Side chain by side chain: a minibinder for 4a-hydroxytetrahydrobiopterin dehydratase

The target is 4a-hydroxytetrahydrobiopterin dehydratase: MKRSRKKARAATIHIYGAEPMNAPTGWAIVEQRLMREFEFPNFSSAKNFVDLISEVAEEVNHHPDLHLGWGYVVVELFTHDEEKITEKDTEMARRINALMED

The starting design is a helical minibinder of 81 residues: SERERRRRMYVKRMLQMIDDTLKYMKLTESERRDLEELGEAIREGEDPRDVIELAAEQYKRHPRIGKIYRIVRWWLSMILQ

Computed backbone of the complex, before any changes:
């Protein structure tokens, strides 16, 4: 039998508590921002994820706030012009979720 | 336990983020004092909710400090469940 080599995979997605009804899967509403944490096995894979998010943000001209640490990324979405979460935020959150799909 | 490992991980992350902010970010005296108080409470294992609730409201519109308090508040909520 062939044994497949398993590459490092994204760490367990952190899902916490009850999710608000209108937030995309895996996202929480924290102080009127959409927020989600993504975990990775190392700094390099987390940084690569930030780079992928950056590409999407430039395509749609809507940019999240990002916090990158060793093995994790925290993403915060908010529409500053309207001072609230908008469809731009929820659509961006879905695009970011799609980056995690293998 | 897995719950205790997650708690230690988040405490370490919060303290590192606060310490980096204190070291590298230009802060007013009151901003510095507030972050130092938060870090102290977390290090001592105290429930920081009183400290964070007041500061979180004060900084909610601050472009960088506000994010720090939102992340800390969120991670604490995950630890305390």

The site lies mostly on the target's beta strands, where Val30, Met35, His67, Tyr72 and Val74 offer packing surfaces among the acidic Glu31, Glu37, Glu39 and Glu76. The binder meets it mainly with helix 4. Every structure and outcome here is a computer prediction, not a measurement. Each variant is made from the working design, the best so far, and compared with it.

The first mutation is R13A, in helix 1, where the binder's Arg13 forms salt bridges with target Glu37 and Glu39 and rests against Tyr72. The variant scores far below the starting design and cannot be placed reliably on the target. Alanine probably lacks both the charge and the reach needed here.

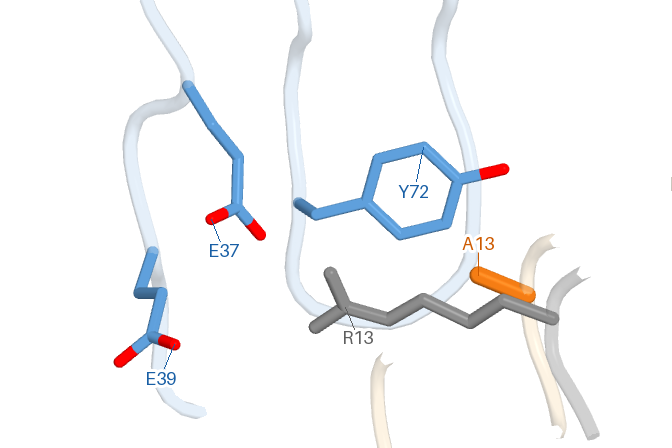
R13A beside target Glu37, Glu39 and Tyr72, with the old side chain gray, the new one orange and target residues blue. These views use one predicted model apiece and draw its polar contacts as dashes; some don't hold up in repeat predictions, and the text doesn't count them.

W74F changes a helix 4 tryptophan that lies across target Val30, Met35, Arg36 and Glu37. This variant scores above the start and becomes the working design. Phenylalanine keeps those contacts and adds the target's Ala28 and Val74, suggesting that the smaller ring settles more neatly onto the strands.

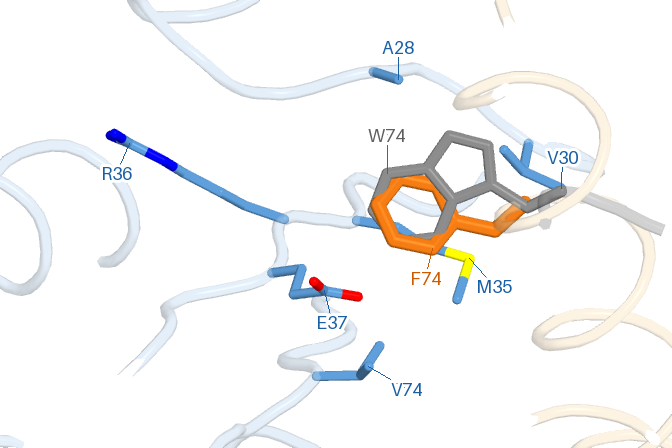
W74F among target Ala28, Val30, Met35, Arg36, Glu37 and Val74.

R70E reverses the charge of a helix 4 arginine that pairs with target Glu76 and lies against Glu31 and the positively charged Arg33. It scores far below the working design, and no dependable binding arrangement emerges. Repulsion from the two glutamates likely outweighs any attraction to Arg33.

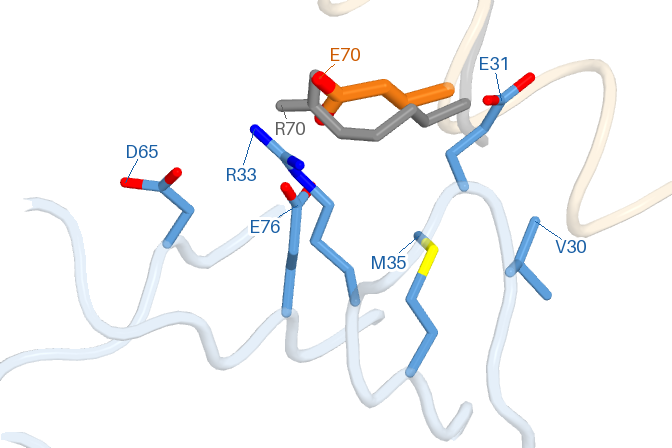
R70E with target Glu31, Arg33, Asp65 and Glu76.

Next come R13K and W75R together. The binder's Arg13 bridges target Glu37 and Glu39, while its Trp75, in helix 4, hydrogen-bonds to Glu37 and touches target His67, Tyr72 and Val74. The pair scores far below the working design. Lysine keeps both salt bridges but loses Tyr72, and the new arginine pairs with Glu37 but loses His67 and Val74. Charge pairing seems not to make up for lost packing, though neither mutation can be blamed alone.

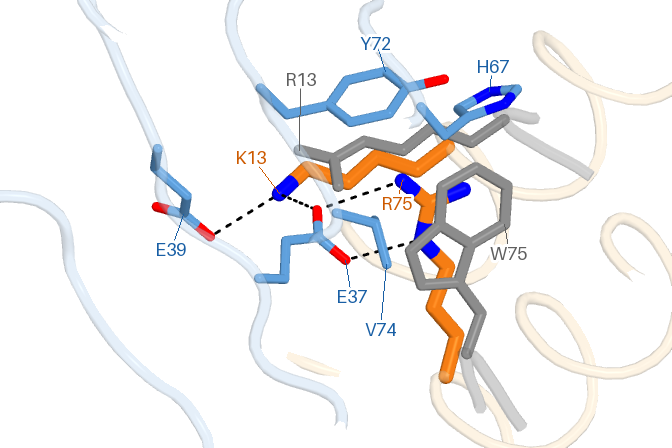
R13K and W75R with target Glu37, Glu39, His67, Tyr72 and Val74.

W75T replaces only the tryptophan, with its bond to target Glu37 and its broad ring contacts. The result scores below the working design. Threonine makes no lasting contact with the target, probably because it is too short.

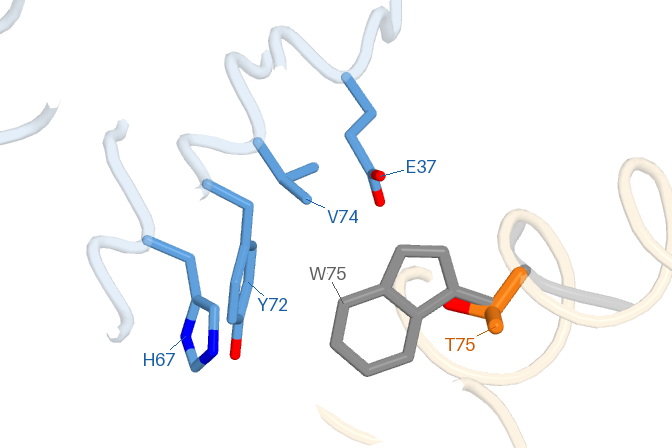
W75T near target Glu37, His67, Tyr72 and Val74.

R13Y puts an aromatic ring in place of the arginine that reaches target Glu37, Glu39 and Tyr72. It scores far below the working design. Tyrosine still meets Tyr72, but the salt bridges vanish, the binder shifts, and its Trp75 no longer bonds to Glu37. Packing alone appears insufficient at position 13.

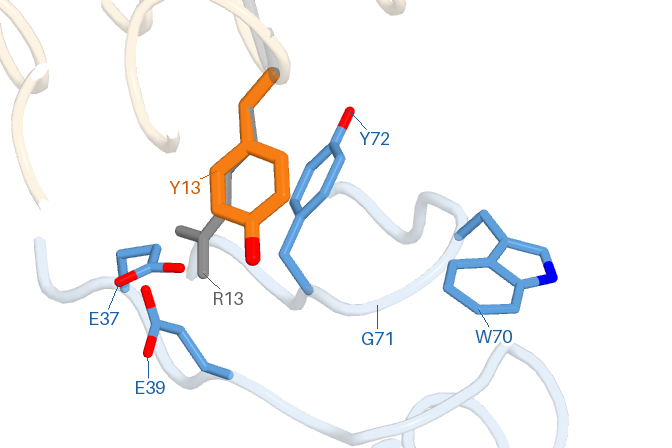
R13Y near target Glu37, Glu39 and Tyr72, with the old binder overlaid on the new pose.

R61Y alters a helix 3 arginine that paired with target Glu83 at the start but has no stable partner in the working design. The two designs score about level, so arginine stays. Tyrosine finds no partner either, which may explain the indifference.

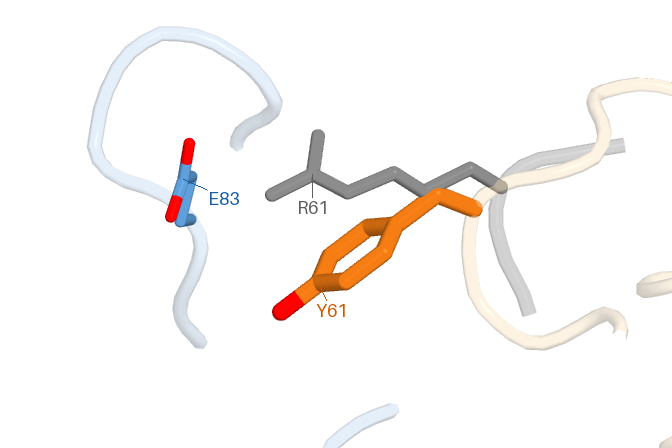
R61Y with target Glu83.

M9R and W75D change a helix 1 methionine that grazes target Glu39 and the tryptophan spanning Glu37, His67, Tyr72 and Val74. Together they score far below the working design. The binder moves, and its Arg9 bridges to Glu37 and Glu39, while its Asp75 brings negative charge close to Glu37. That repulsion and the missing ring are plausible causes, although neither mutation is tested separately.

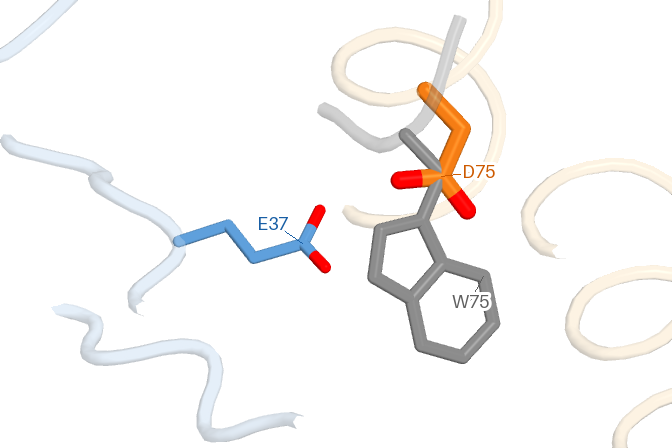
W75D beside target Glu37, with the old binder overlaid on the new pose.

With W75L, an aliphatic side chain takes over from the ring that bonds to target Glu37 and covers its neighbors. This scores below the working design. Leucine only brushes target Val74, and the binder's Lys67 loses its hydrogen bond to the backbone of target Leu66. Hydrophobicity apparently cannot stand in for tryptophan's breadth and hydrogen-bonding NH.

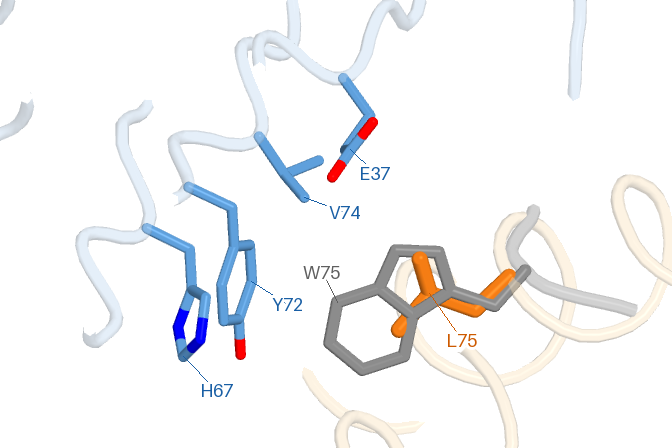
W75L with target Glu37, His67, Tyr72 and Val74.

A56Q and I71L replace a helix 3 alanine that just reaches target Glu31 and a helix 4 isoleucine that sits on target His67. The combination scores above the working design, and both are carried forward. Glutamine still only skims Glu31, whereas leucine touches target Met35 and Val74 as well as His67. Helix 3 also gains contacts, with binder Arg49 and Ile52 on target Tyr16 and binder Tyr59 on Glu31. Leucine's different branching may fit better, but the credit cannot be divided.

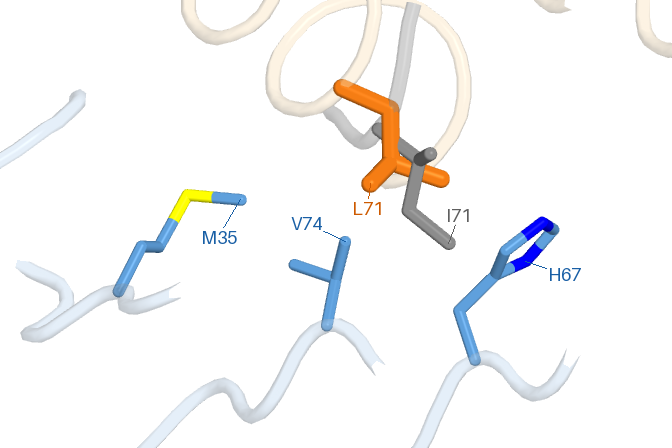
I71L against target Met35, His67 and Val74.

R73L swaps out a helix 4 arginine that touches target Ile15 and Val30, bonds to the backbone of Tyr16 and forms a salt bridge with Glu31. The variant scores above the working design and takes its place. Leucine simply rests against Glu31, which now accepts a hydrogen bond from the binder's Gln56. More contacts disappear than appear, so they do not readily explain the gain. Perhaps pinning down a flexible, well-hydrated arginine costs more than it returns.

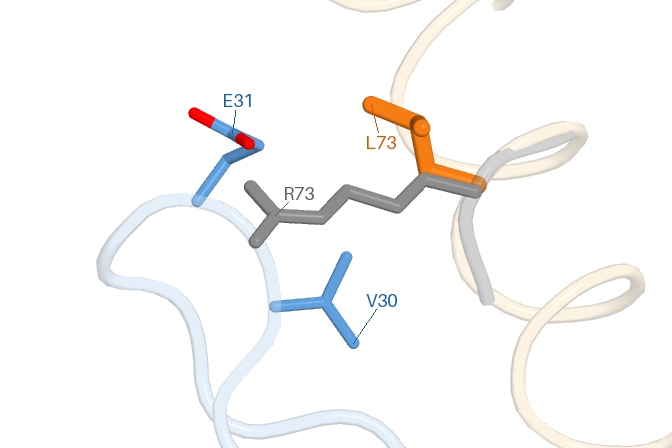
R73L near target Val30 and Glu31, with the old binder overlaid on the new pose.

D50M changes a helix 3 aspartate with no persistent target contact. It scores about the same as the working design and is not kept. The binder's placement shifts, but methionine does not engage the target either.

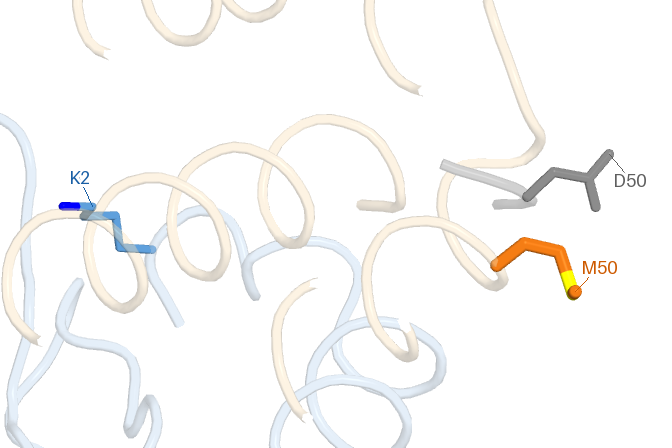
D50M with target Lys2.

Next door, R49Y replaces an arginine that has by now lost touch with the target. The variant scores on a par with the working design, which stands. Tyrosine makes no firm contact, and a new salt bridge between binder Glu46 and target Arg3 brings no evident benefit.

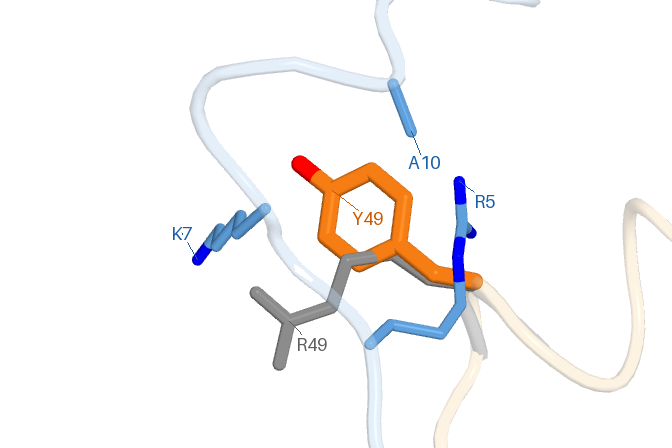
R49Y near target Arg5, Lys7 and Ala10, with the old binder overlaid on the new pose.

Y59R exchanges the helix 3 tyrosine that leans on target Glu31. It scores far below the working design, even though arginine forms a salt bridge with that glutamate. The contacts leave so large a drop unexplained, but the ring may supply packing that a flexible charged chain cannot.

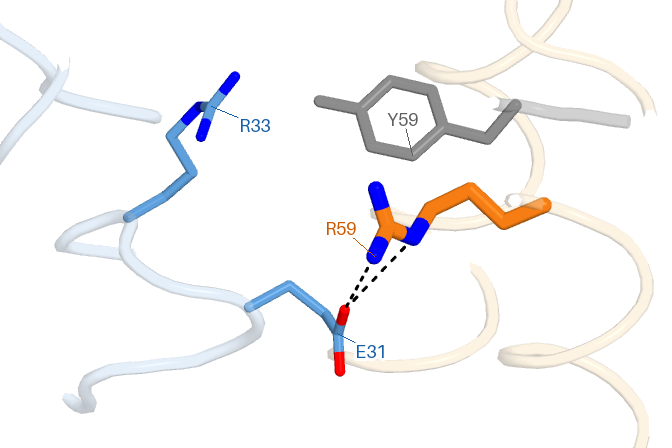
Y59R beside target Glu31 and Arg33.

Y59G removes the same ring from target Glu31 and leaves no side chain. This one scores below the working design. Glycine has no hold on the target, and the hydrogen bonds from binder Gln56 and Lys67 disappear. Lost ring packing is again a likely cause, and glycine may also loosen the helix.

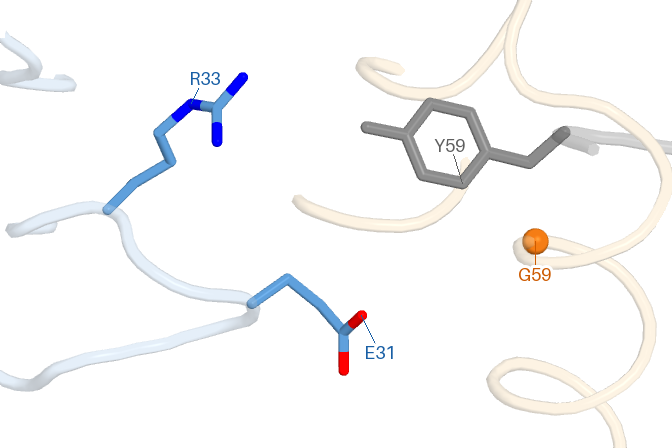
Y59G beside target Glu31 and Arg33.

L71V and F74G shrink two helix 4 residues, the leucine on target His67 and Val74 and the phenylalanine on target Val30, Met35, Arg36, Glu37 and Val74. The double mutant scores far below the working design. Valine retains only Val74, glycine scarcely reaches Val30, and the binder shifts, its Trp75 leaving His67. The hydrophobic center of the interface is probably hollowed out, though each mutation's share is unknown.

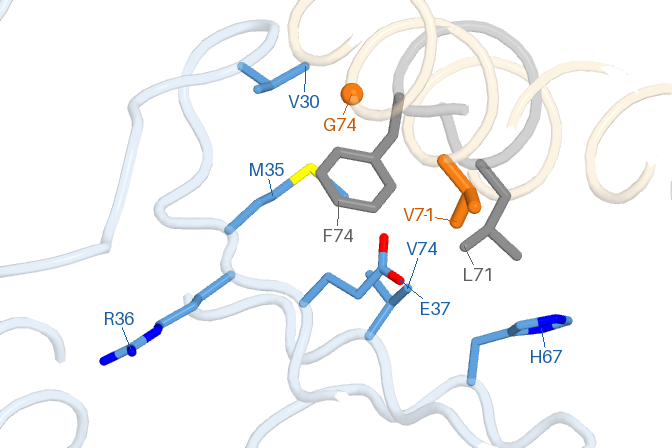
L71V and F74G with target Val30, Met35, Arg36, Glu37, His67 and Val74.

R49H returns to the helix 3 arginine that has no regular target partner. It scores roughly even with the working design and is set aside. The binder sits somewhat differently, but histidine likewise stays clear of the target.

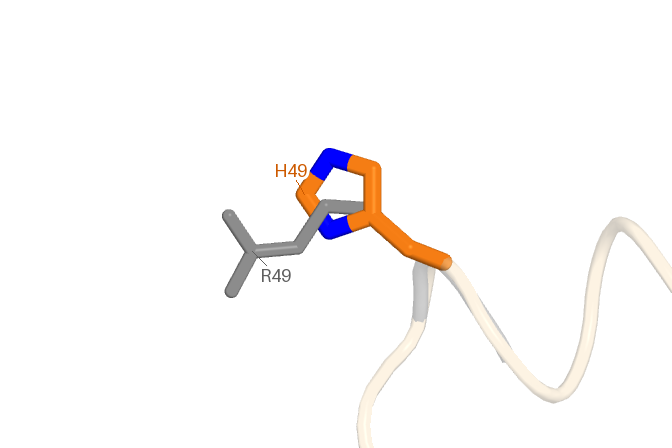
R49H, with the old binder overlaid on the new pose.

The best design overall carries W74F, A56Q, I71L and R73L. It scores far above the start, and its interface is predicted with confidence.

Its sequence is: SERERRRRMYVKRMLQMIDDTLKYMKLTESERRDLEELGEAIREGEDPRDVIELAQEQYKRHPRIGKIYRLVLFWLSMILQ

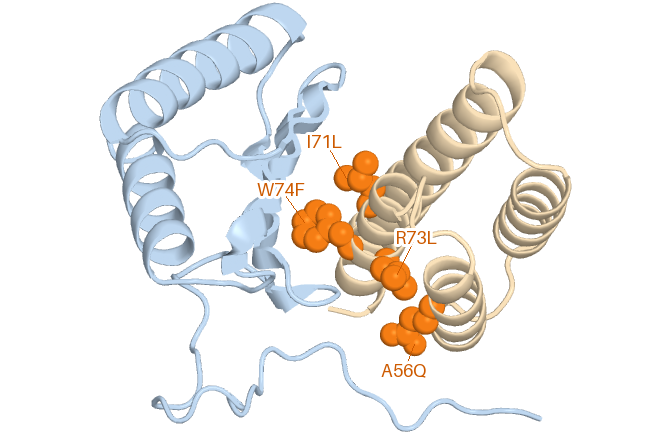
The final complex, with the target pale blue, the binder pale orange and side chains that differ from the start as orange spheres.

For this target, the predictions favor a closely fitted hydrophobic face on binder helix 4. That means phenylalanine at 74 over target Val30 and Met35, and tryptophan at 75 to cover target His67, Tyr72 and Val74 while bonding to Glu37. Leucine at 71 completes the face, though its gain comes jointly with Gln56. Around this center, they favor arginine at 13 for target Glu37 and Tyr72, and arginine at 70 for target Glu76. Binder Lys67 adds a backbone hydrogen bond but is never varied.

At target Glu31, the models prefer neutral company, namely the binder's Tyr59, Leu73 and Gln56, to a salt bridge from position 59 or 73. They disfavor acidic residues facing the target's glutamates, small side chains in the central patch, and trading a well-seated ring for a charge. The mutations tried at binder positions 49, 50 and 61 make little difference to predicted binding.